The target was a centromere-binding protein ParB C-terminal domain-containing protein from Mycobacteriaceae, possibly a single domain of it: MIQSSKDVRMAQSDRISADILLSLPVELKERMVNTITWTRPYTGISHQQKFIRKAITDLCDRFEEEFNAGEAFEPGAVIPDE

The starting binder was a nanobody (VHH) of 121 residues: EVQLVESGGGLVQPGGSLRLSCAASGRTDRIDDNGWFRQAPGKGRELVASIDGLDDKIYYPDSVEGRFTISRDNAKRMVYLQMNSLRAEDTAVYYCAADDYTKSSSGFSYWGQGTQVTVSS

The site lay mainly on a helical stretch of the target from R40 to T43, a loop from G44 to H47, and a helical face running from Q49 to D61. That face presented the basic K50, R53 and K54, followed by the acidic D58 and D61. In the starting complex, the nanobody's framework residues F37 and L47 rested against target G44, CDR2 gathered around target S46 and H47, aspartates from all three CDRs faced the basic patch, and CDR3 reached along the helix to the acidic pair. Numbering is sequential along each chain and follows no antibody scheme.

The structures and effects described here all came from computational prediction, and none was measured. Each step made one substitution in the incumbent, the best binder up to that point.

In the first step, G107Y in CDR3 ranked lower than the starting design and was dropped. The glycine backbone had formed a hydrogen bond with target K54, whereas the tyrosine lay against target T43 instead. Binder S105 also lost its bond to K54, although the backbone of binder S106 picked one up. Among other changes, binder D32 drew away from target K50 while binder D33 paired with it. The ring appeared to fit only at the cost of rearranging its surroundings.

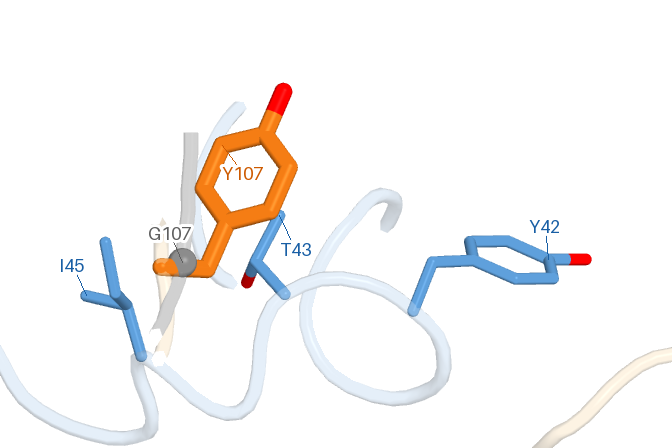
G107Y beside target Y42, T43 and I45, with the old side chain in gray, the new one in orange and the target's residues in blue. Dashes in these pictures mark polar contacts in a single prediction; only those that persist from model to model count as bonds in the text.

Predicted affinity increased with F108M, at the next CDR3 position, and this variant became the incumbent. The phenylalanine had rested on target G44, but the methionine only grazed T43 and G44. The pose shifted, binder D33 lost its salt bridge to target R53, and binder L54 left target R15. These contacts did not explain the gain, though a flexible side chain may have let the nanobody settle better than a rigid ring did.

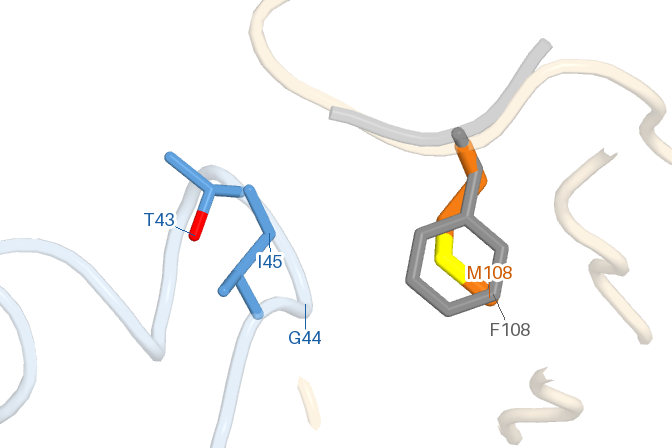
F108M with target T43, G44 and I45.

Y59Q in CDR2 was predicted to be strongly deleterious and was discarded. The tyrosine had lain against target R40 and S46, and with glutamine the complex could no longer be modelled reliably. Glutamine can form hydrogen bonds, but it lacks the broad, flat face that an aromatic ring offers to an arginine side chain, which may have been what mattered.

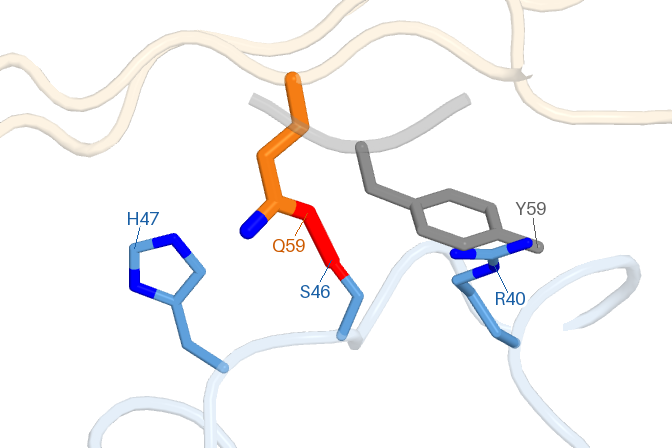
Y59Q with target R40, S46 and H47.

The CDR3 substitution K103Y also ranked far lower, leaving the incumbent in place. The lysine had engaged target K54 only through its backbone, yet the tyrosine variant had no dependable binding pose. The original contact offered no explanation, since tyrosine has the same backbone groups. An indirect effect of the ring on the loop's shape was one possibility.

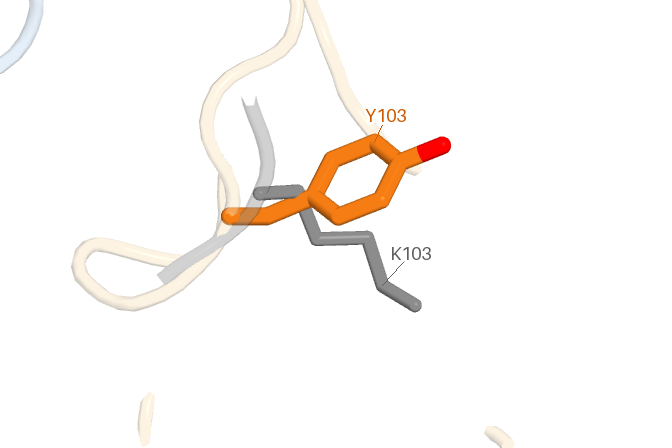
K103Y, with no target residue near enough to be drawn.

Computed binding went down sharply with D52H in CDR2, which was not kept. The aspartate had sat against target H47, hydrogen bonded to it and formed a salt bridge with target R53. Histidine stayed against H47 and found a hydrogen bond to target S46, but kept neither of the original polar links. Binder D55 also lost its bond to target Q49, and binder D32 and D33 adjusted around target K50. A largely neutral ring was probably a poor replacement for a carboxylate beside arginine.

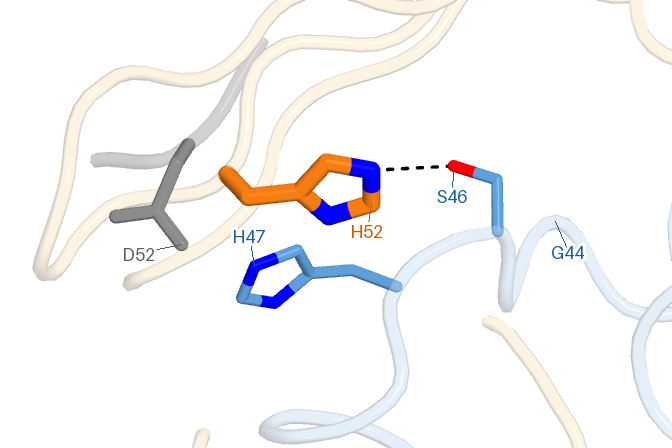
D52H with target G44, S46 and H47, the old binder superimposed on the new pose.

With G107A, predicted binding was reduced, and the glycine was retained. Alanine made only glancing contact with target T43 and K54, and the pose moved. As with tyrosine, both position 107 and binder S105 lost their hydrogen bonds to K54. That even a methyl group had this effect suggested that the loop needed either the close approach or the backbone freedom that glycine allows.

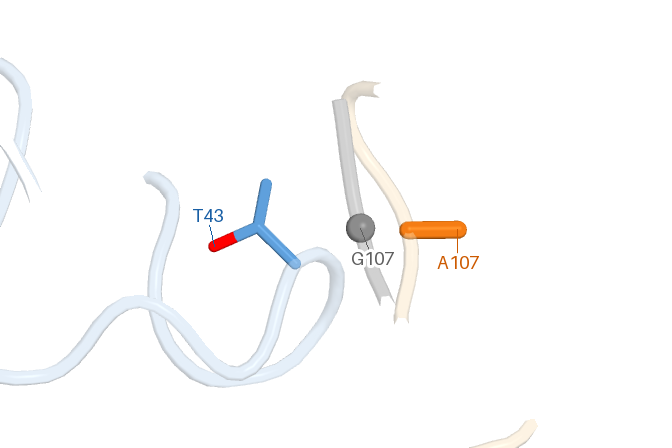
G107A beside target T43, the old binder superimposed on the new pose.

D32W in CDR1 caused a large decrease in predicted affinity and was set aside. The aspartate had nestled against target K50 and formed salt bridges with both K50 and R53, while the tryptophan variant yielded no trustworthy pose. The substitution removed a complementary charge and added considerable bulk at once, so either change could have been responsible.

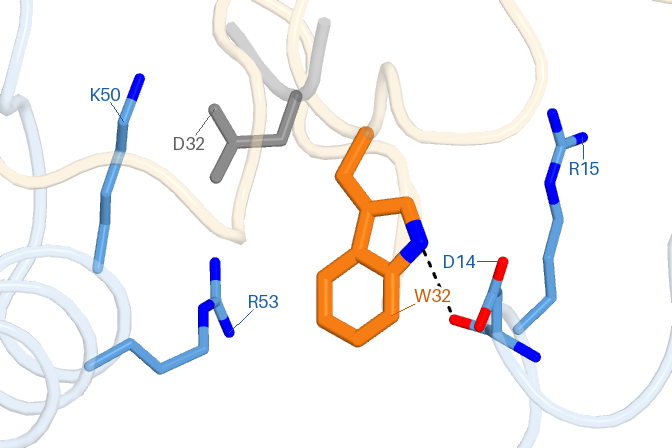
D32W with target D14, R15, K50 and R53.

S104Y, in CDR3, ranked far below the incumbent and went no further. The serine had hydrogen bonded to target D58 and D61, but with tyrosine the nanobody's placement became uncertain. Tyrosine also carries a hydroxyl, though at the far end of a large ring, and there was probably too little room for it where the loop met the helix.

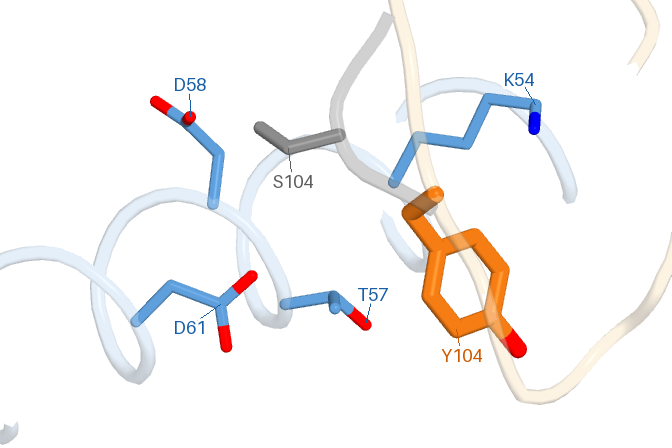
S104Y with target K54, T57, D58 and D61.

At the same position, S104E was predicted to be highly deleterious and was likewise rejected. Again no reliable complex emerged. Glutamate would have brought a longer, negatively charged side chain to the spot where serine met target D58 and D61. Charge repulsion was plausible, but excess size was the feature it shared with tyrosine.

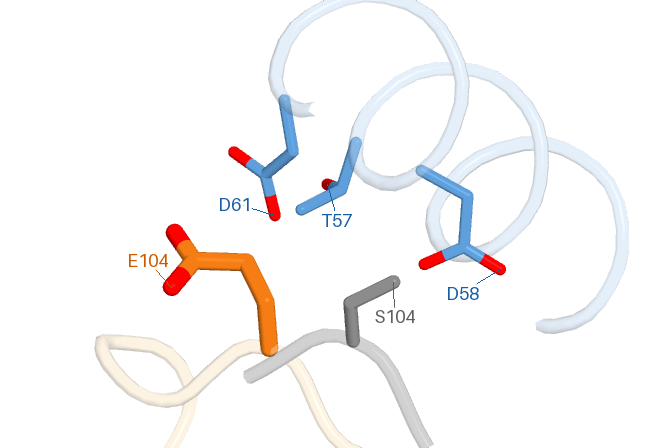
S104E with target T57, D58 and D61.

K103V left predicted binding essentially unchanged, so the incumbent stood. Although the pose shifted, valine preserved the backbone hydrogen bond that lysine had made to target K54. The lysine's charge and length therefore seemed dispensable. Taken with the tyrosine result, this suggested a position that contributed through its main chain and accepted some side chains, though not a bulky aromatic one.

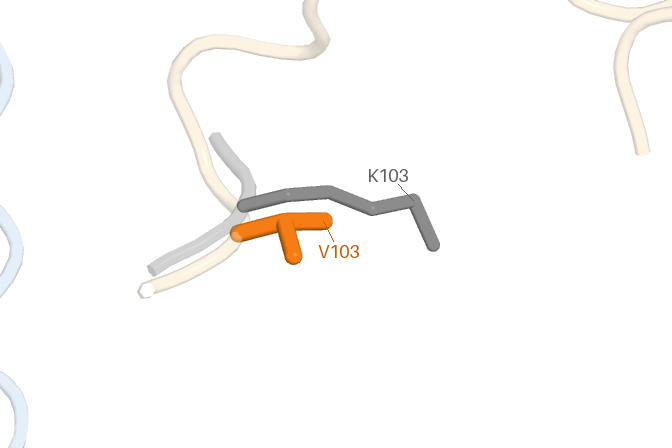
K103V, with no target residue within drawing range.

Y59S brought computed binding down steeply and was not adopted. Serine kept a hydroxyl but gave up the ring that had covered target R40 and S46, and the resulting pose was too uncertain to interpret. With both a small and a medium-sized polar replacement faring badly, the aromatic surface looked like the important part of Y59.

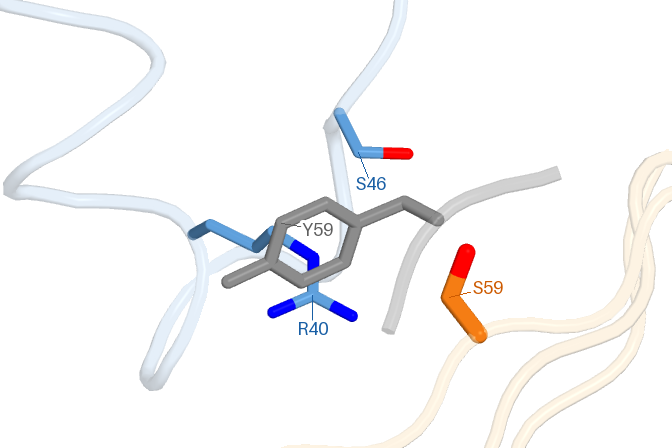
Y59S with target R40 and S46.

Predicted affinity decreased greatly with D52T, and the aspartate stayed. Threonine still touched target H47, but it neither hydrogen bonded to that residue nor replaced the salt bridge to target R53. In the shifted pose, binder D33 paired with target K50 and binder M108 settled onto target G44, evidently without making up the loss. As with histidine, contact with H47 alone appeared insufficient.

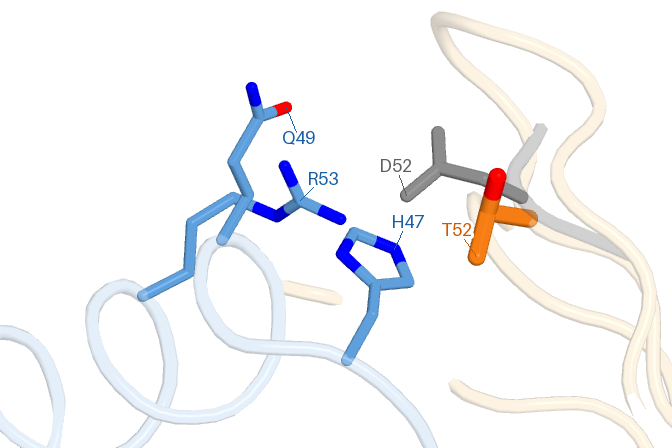
D52T with target H47, Q49 and R53.

D99E in CDR3 ranked much lower and was abandoned. The aspartate had lain against target K50 and formed salt bridges with K50 and K54. Glutamate carries the same charge on a chain one methylene longer, yet the variant could not be placed on the target with confidence. The lysine pair thus seemed to require a carboxylate at a particular distance from the binder's backbone.

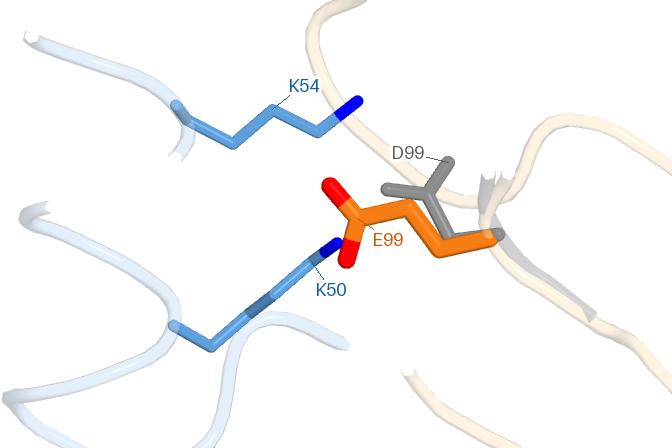
D99E with target K50 and K54, the variant superimposed on the earlier design's pose.

Predicted binding was improved by S105G in CDR3, which joined F108M in a new incumbent. The serine had hydrogen bonded to target K54, whereas the glycine used its backbone to bond to target D58. The pose shifted, and binder G107 gave up its own backbone bond to K54, showing that this bond was not indispensable. Glycine's flexibility may have allowed the loop to lie more favorably along the helix.

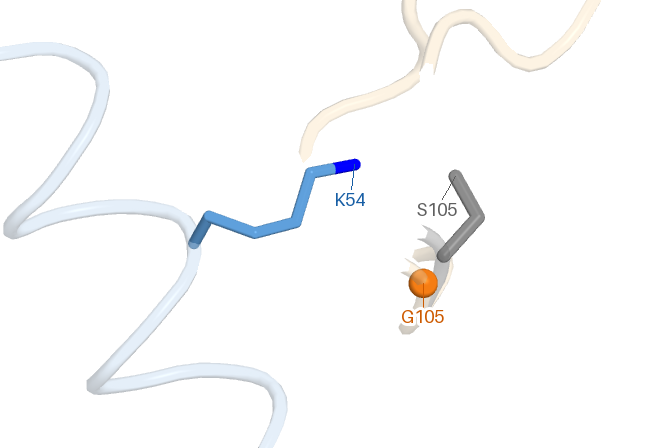
S105G beside target K54.

D33L in CDR1 ranked higher still and was carried forward. The aspartate had lost its salt bridge to target R53 when F108M was introduced, and in the incumbent it merely leaned on target K50. Leucine kept that contact, with no changes noted elsewhere. A plausible reading was that a hydrocarbon side chain suited the aliphatic stem of the lysine better than an unpaired carboxylate, which is costly to remove from water.

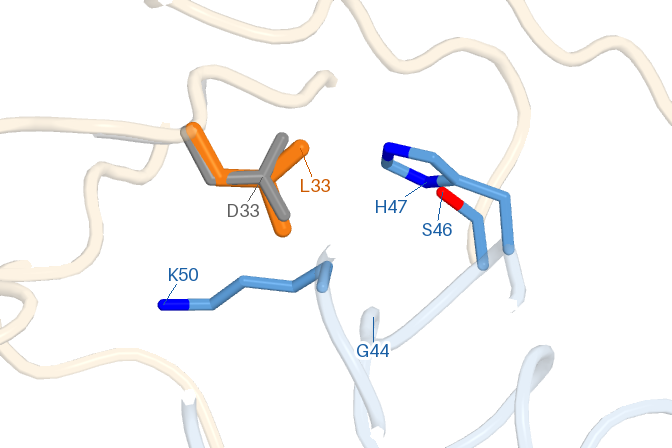
D33L with target G44, S46, H47 and K50.

D52E was predicted to be severely deleterious and did not displace the incumbent. Glutamate touched target H47 and K50 but, despite its charge, lost the salt bridge to R53 along with the hydrogen bond to H47. The disturbance spread: binder L54 parted from target R53, binder D55 from target Q49, and the backbone of binder Y101 from target T57. Every replacement at position 52 had broken the same polar links, suggesting that they depended on both the charge and the short reach of aspartate.

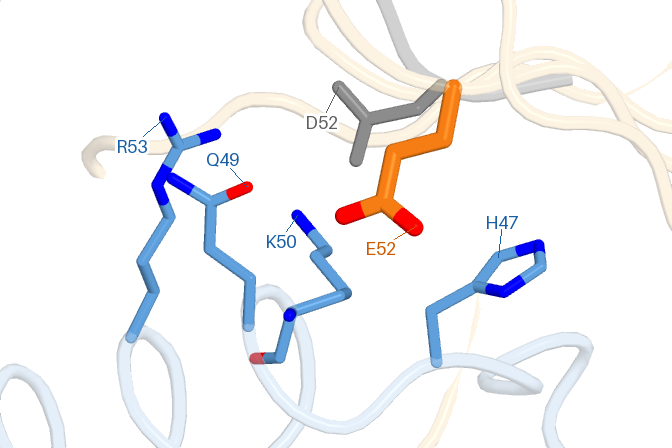
D52E with target H47, Q49, K50 and R53.

The CDR2 substitution K57R was predicted to be neutral and was not taken up. Arginine rested on target H47 just as lysine had, in keeping with their similar length and charge. The backbones of binder D29 and I31 gained hydrogen bonds to target R15, but these additions at the edge of the site brought no evident benefit.

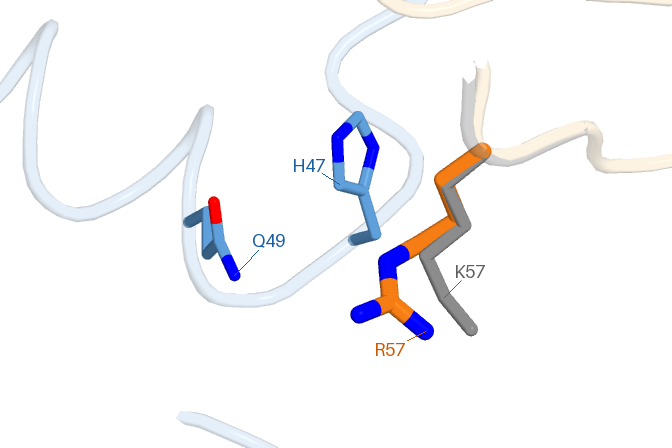
K57R with target H47 and Q49, the old binder superimposed on the new pose.

S104G ranked about level with the incumbent, which therefore kept its serine. By this stage the serine lay against target D58 and hydrogen bonded to D61. Glycine gave up those contacts but bonded to target K54 through its backbone, and binder G107 regained its bond to the same lysine. Set beside the tyrosine and glutamate results, this exchange implied that small size mattered more at position 104 than the hydroxyl did.

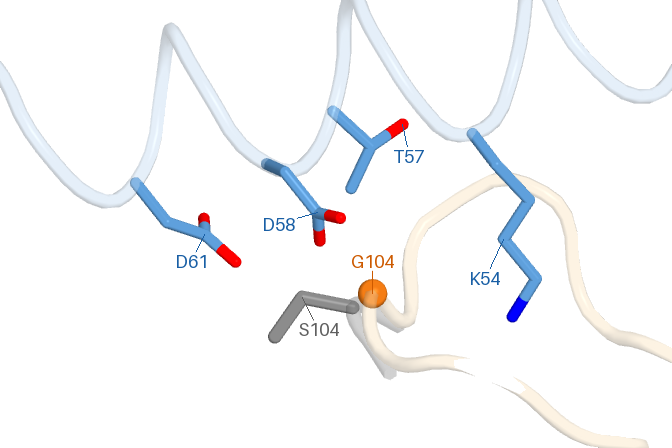
S104G with target K54, T57, D58 and D61.

Computed binding held roughly steady with K57Y, and the lysine remained. Tyrosine lay on target H47, as both basic side chains had. Nearby, binder D55 took over the hydrogen bond to H47 from binder D52, moved against target Q49 and formed a salt bridge with target R53, while binder S104 eased away from target D58. These changes appeared to balance, and position 57 seemed to need no positive charge.

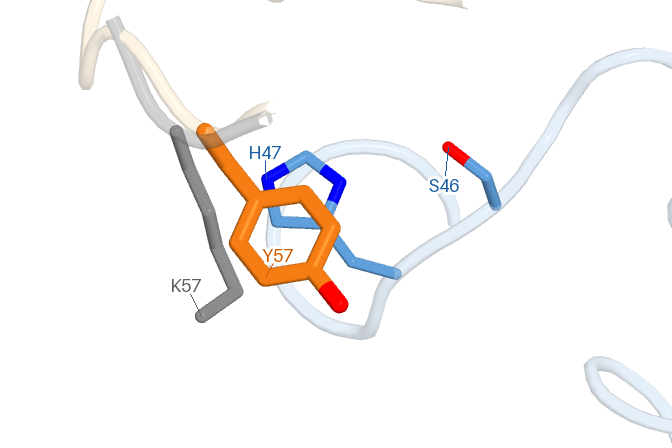
K57Y with target S46 and H47.

The best design overall combined D33L/S105G/F108M. It ranked far higher than the starting nanobody, and its interface was predicted with confidence.

Its sequence was: EVQLVESGGGLVQPGGSLRLSCAASGRTDRIDLNGWFRQAPGKGRELVASIDGLDDKIYYPDSVEGRFTISRDNAKRMVYLQMNSLRAEDTAVYYCAADDYTKSGSGMSYWGQGTQVTVSS

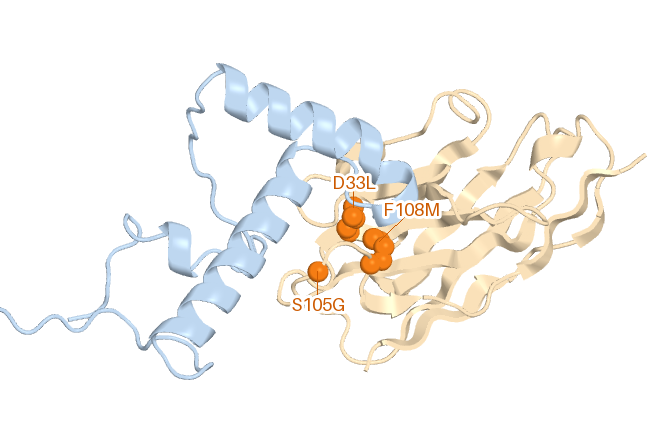
The whole final complex, with the target in pale blue, the binder in pale orange and the side chains that differ from the start as orange spheres.

For this target, the predictions favored short acidic side chains facing the basic patch: binder D32 against target K50 and R53, binder D52 between target H47 and R53, and binder D99 against target K50 and K54. Even glutamate was a poor substitute at 52 and 99. More acid was not always preferred, however, since leucine outranked an unpaired aspartate at binder position 33.

At the other end of the site, the models favored an aromatic residue at binder position 59, where tyrosine covered target R40 and S46 and, in the final complex, hydrogen bonded to R40. Methionine was preferred to phenylalanine at 108, beside target G44. Binder F37 and L47 also met G44, and binder S50 bonded to target S46, but these positions were never varied.

Along the helix from target K54 to D61, the predictions favored a compact CDR3 that bonded largely through its backbone, with glycine at binder positions 105 and 107 and serine or glycine at 104. There was more latitude at 57, which accepted lysine, arginine or tyrosine, and at 103, which accepted lysine or valine. The changes they disfavored were replacing or lengthening the paired aspartates, removing the ring at 59, adding a side chain at 107, and placing large aromatics at 103 or 104 or a glutamate next to the target's acidic pair.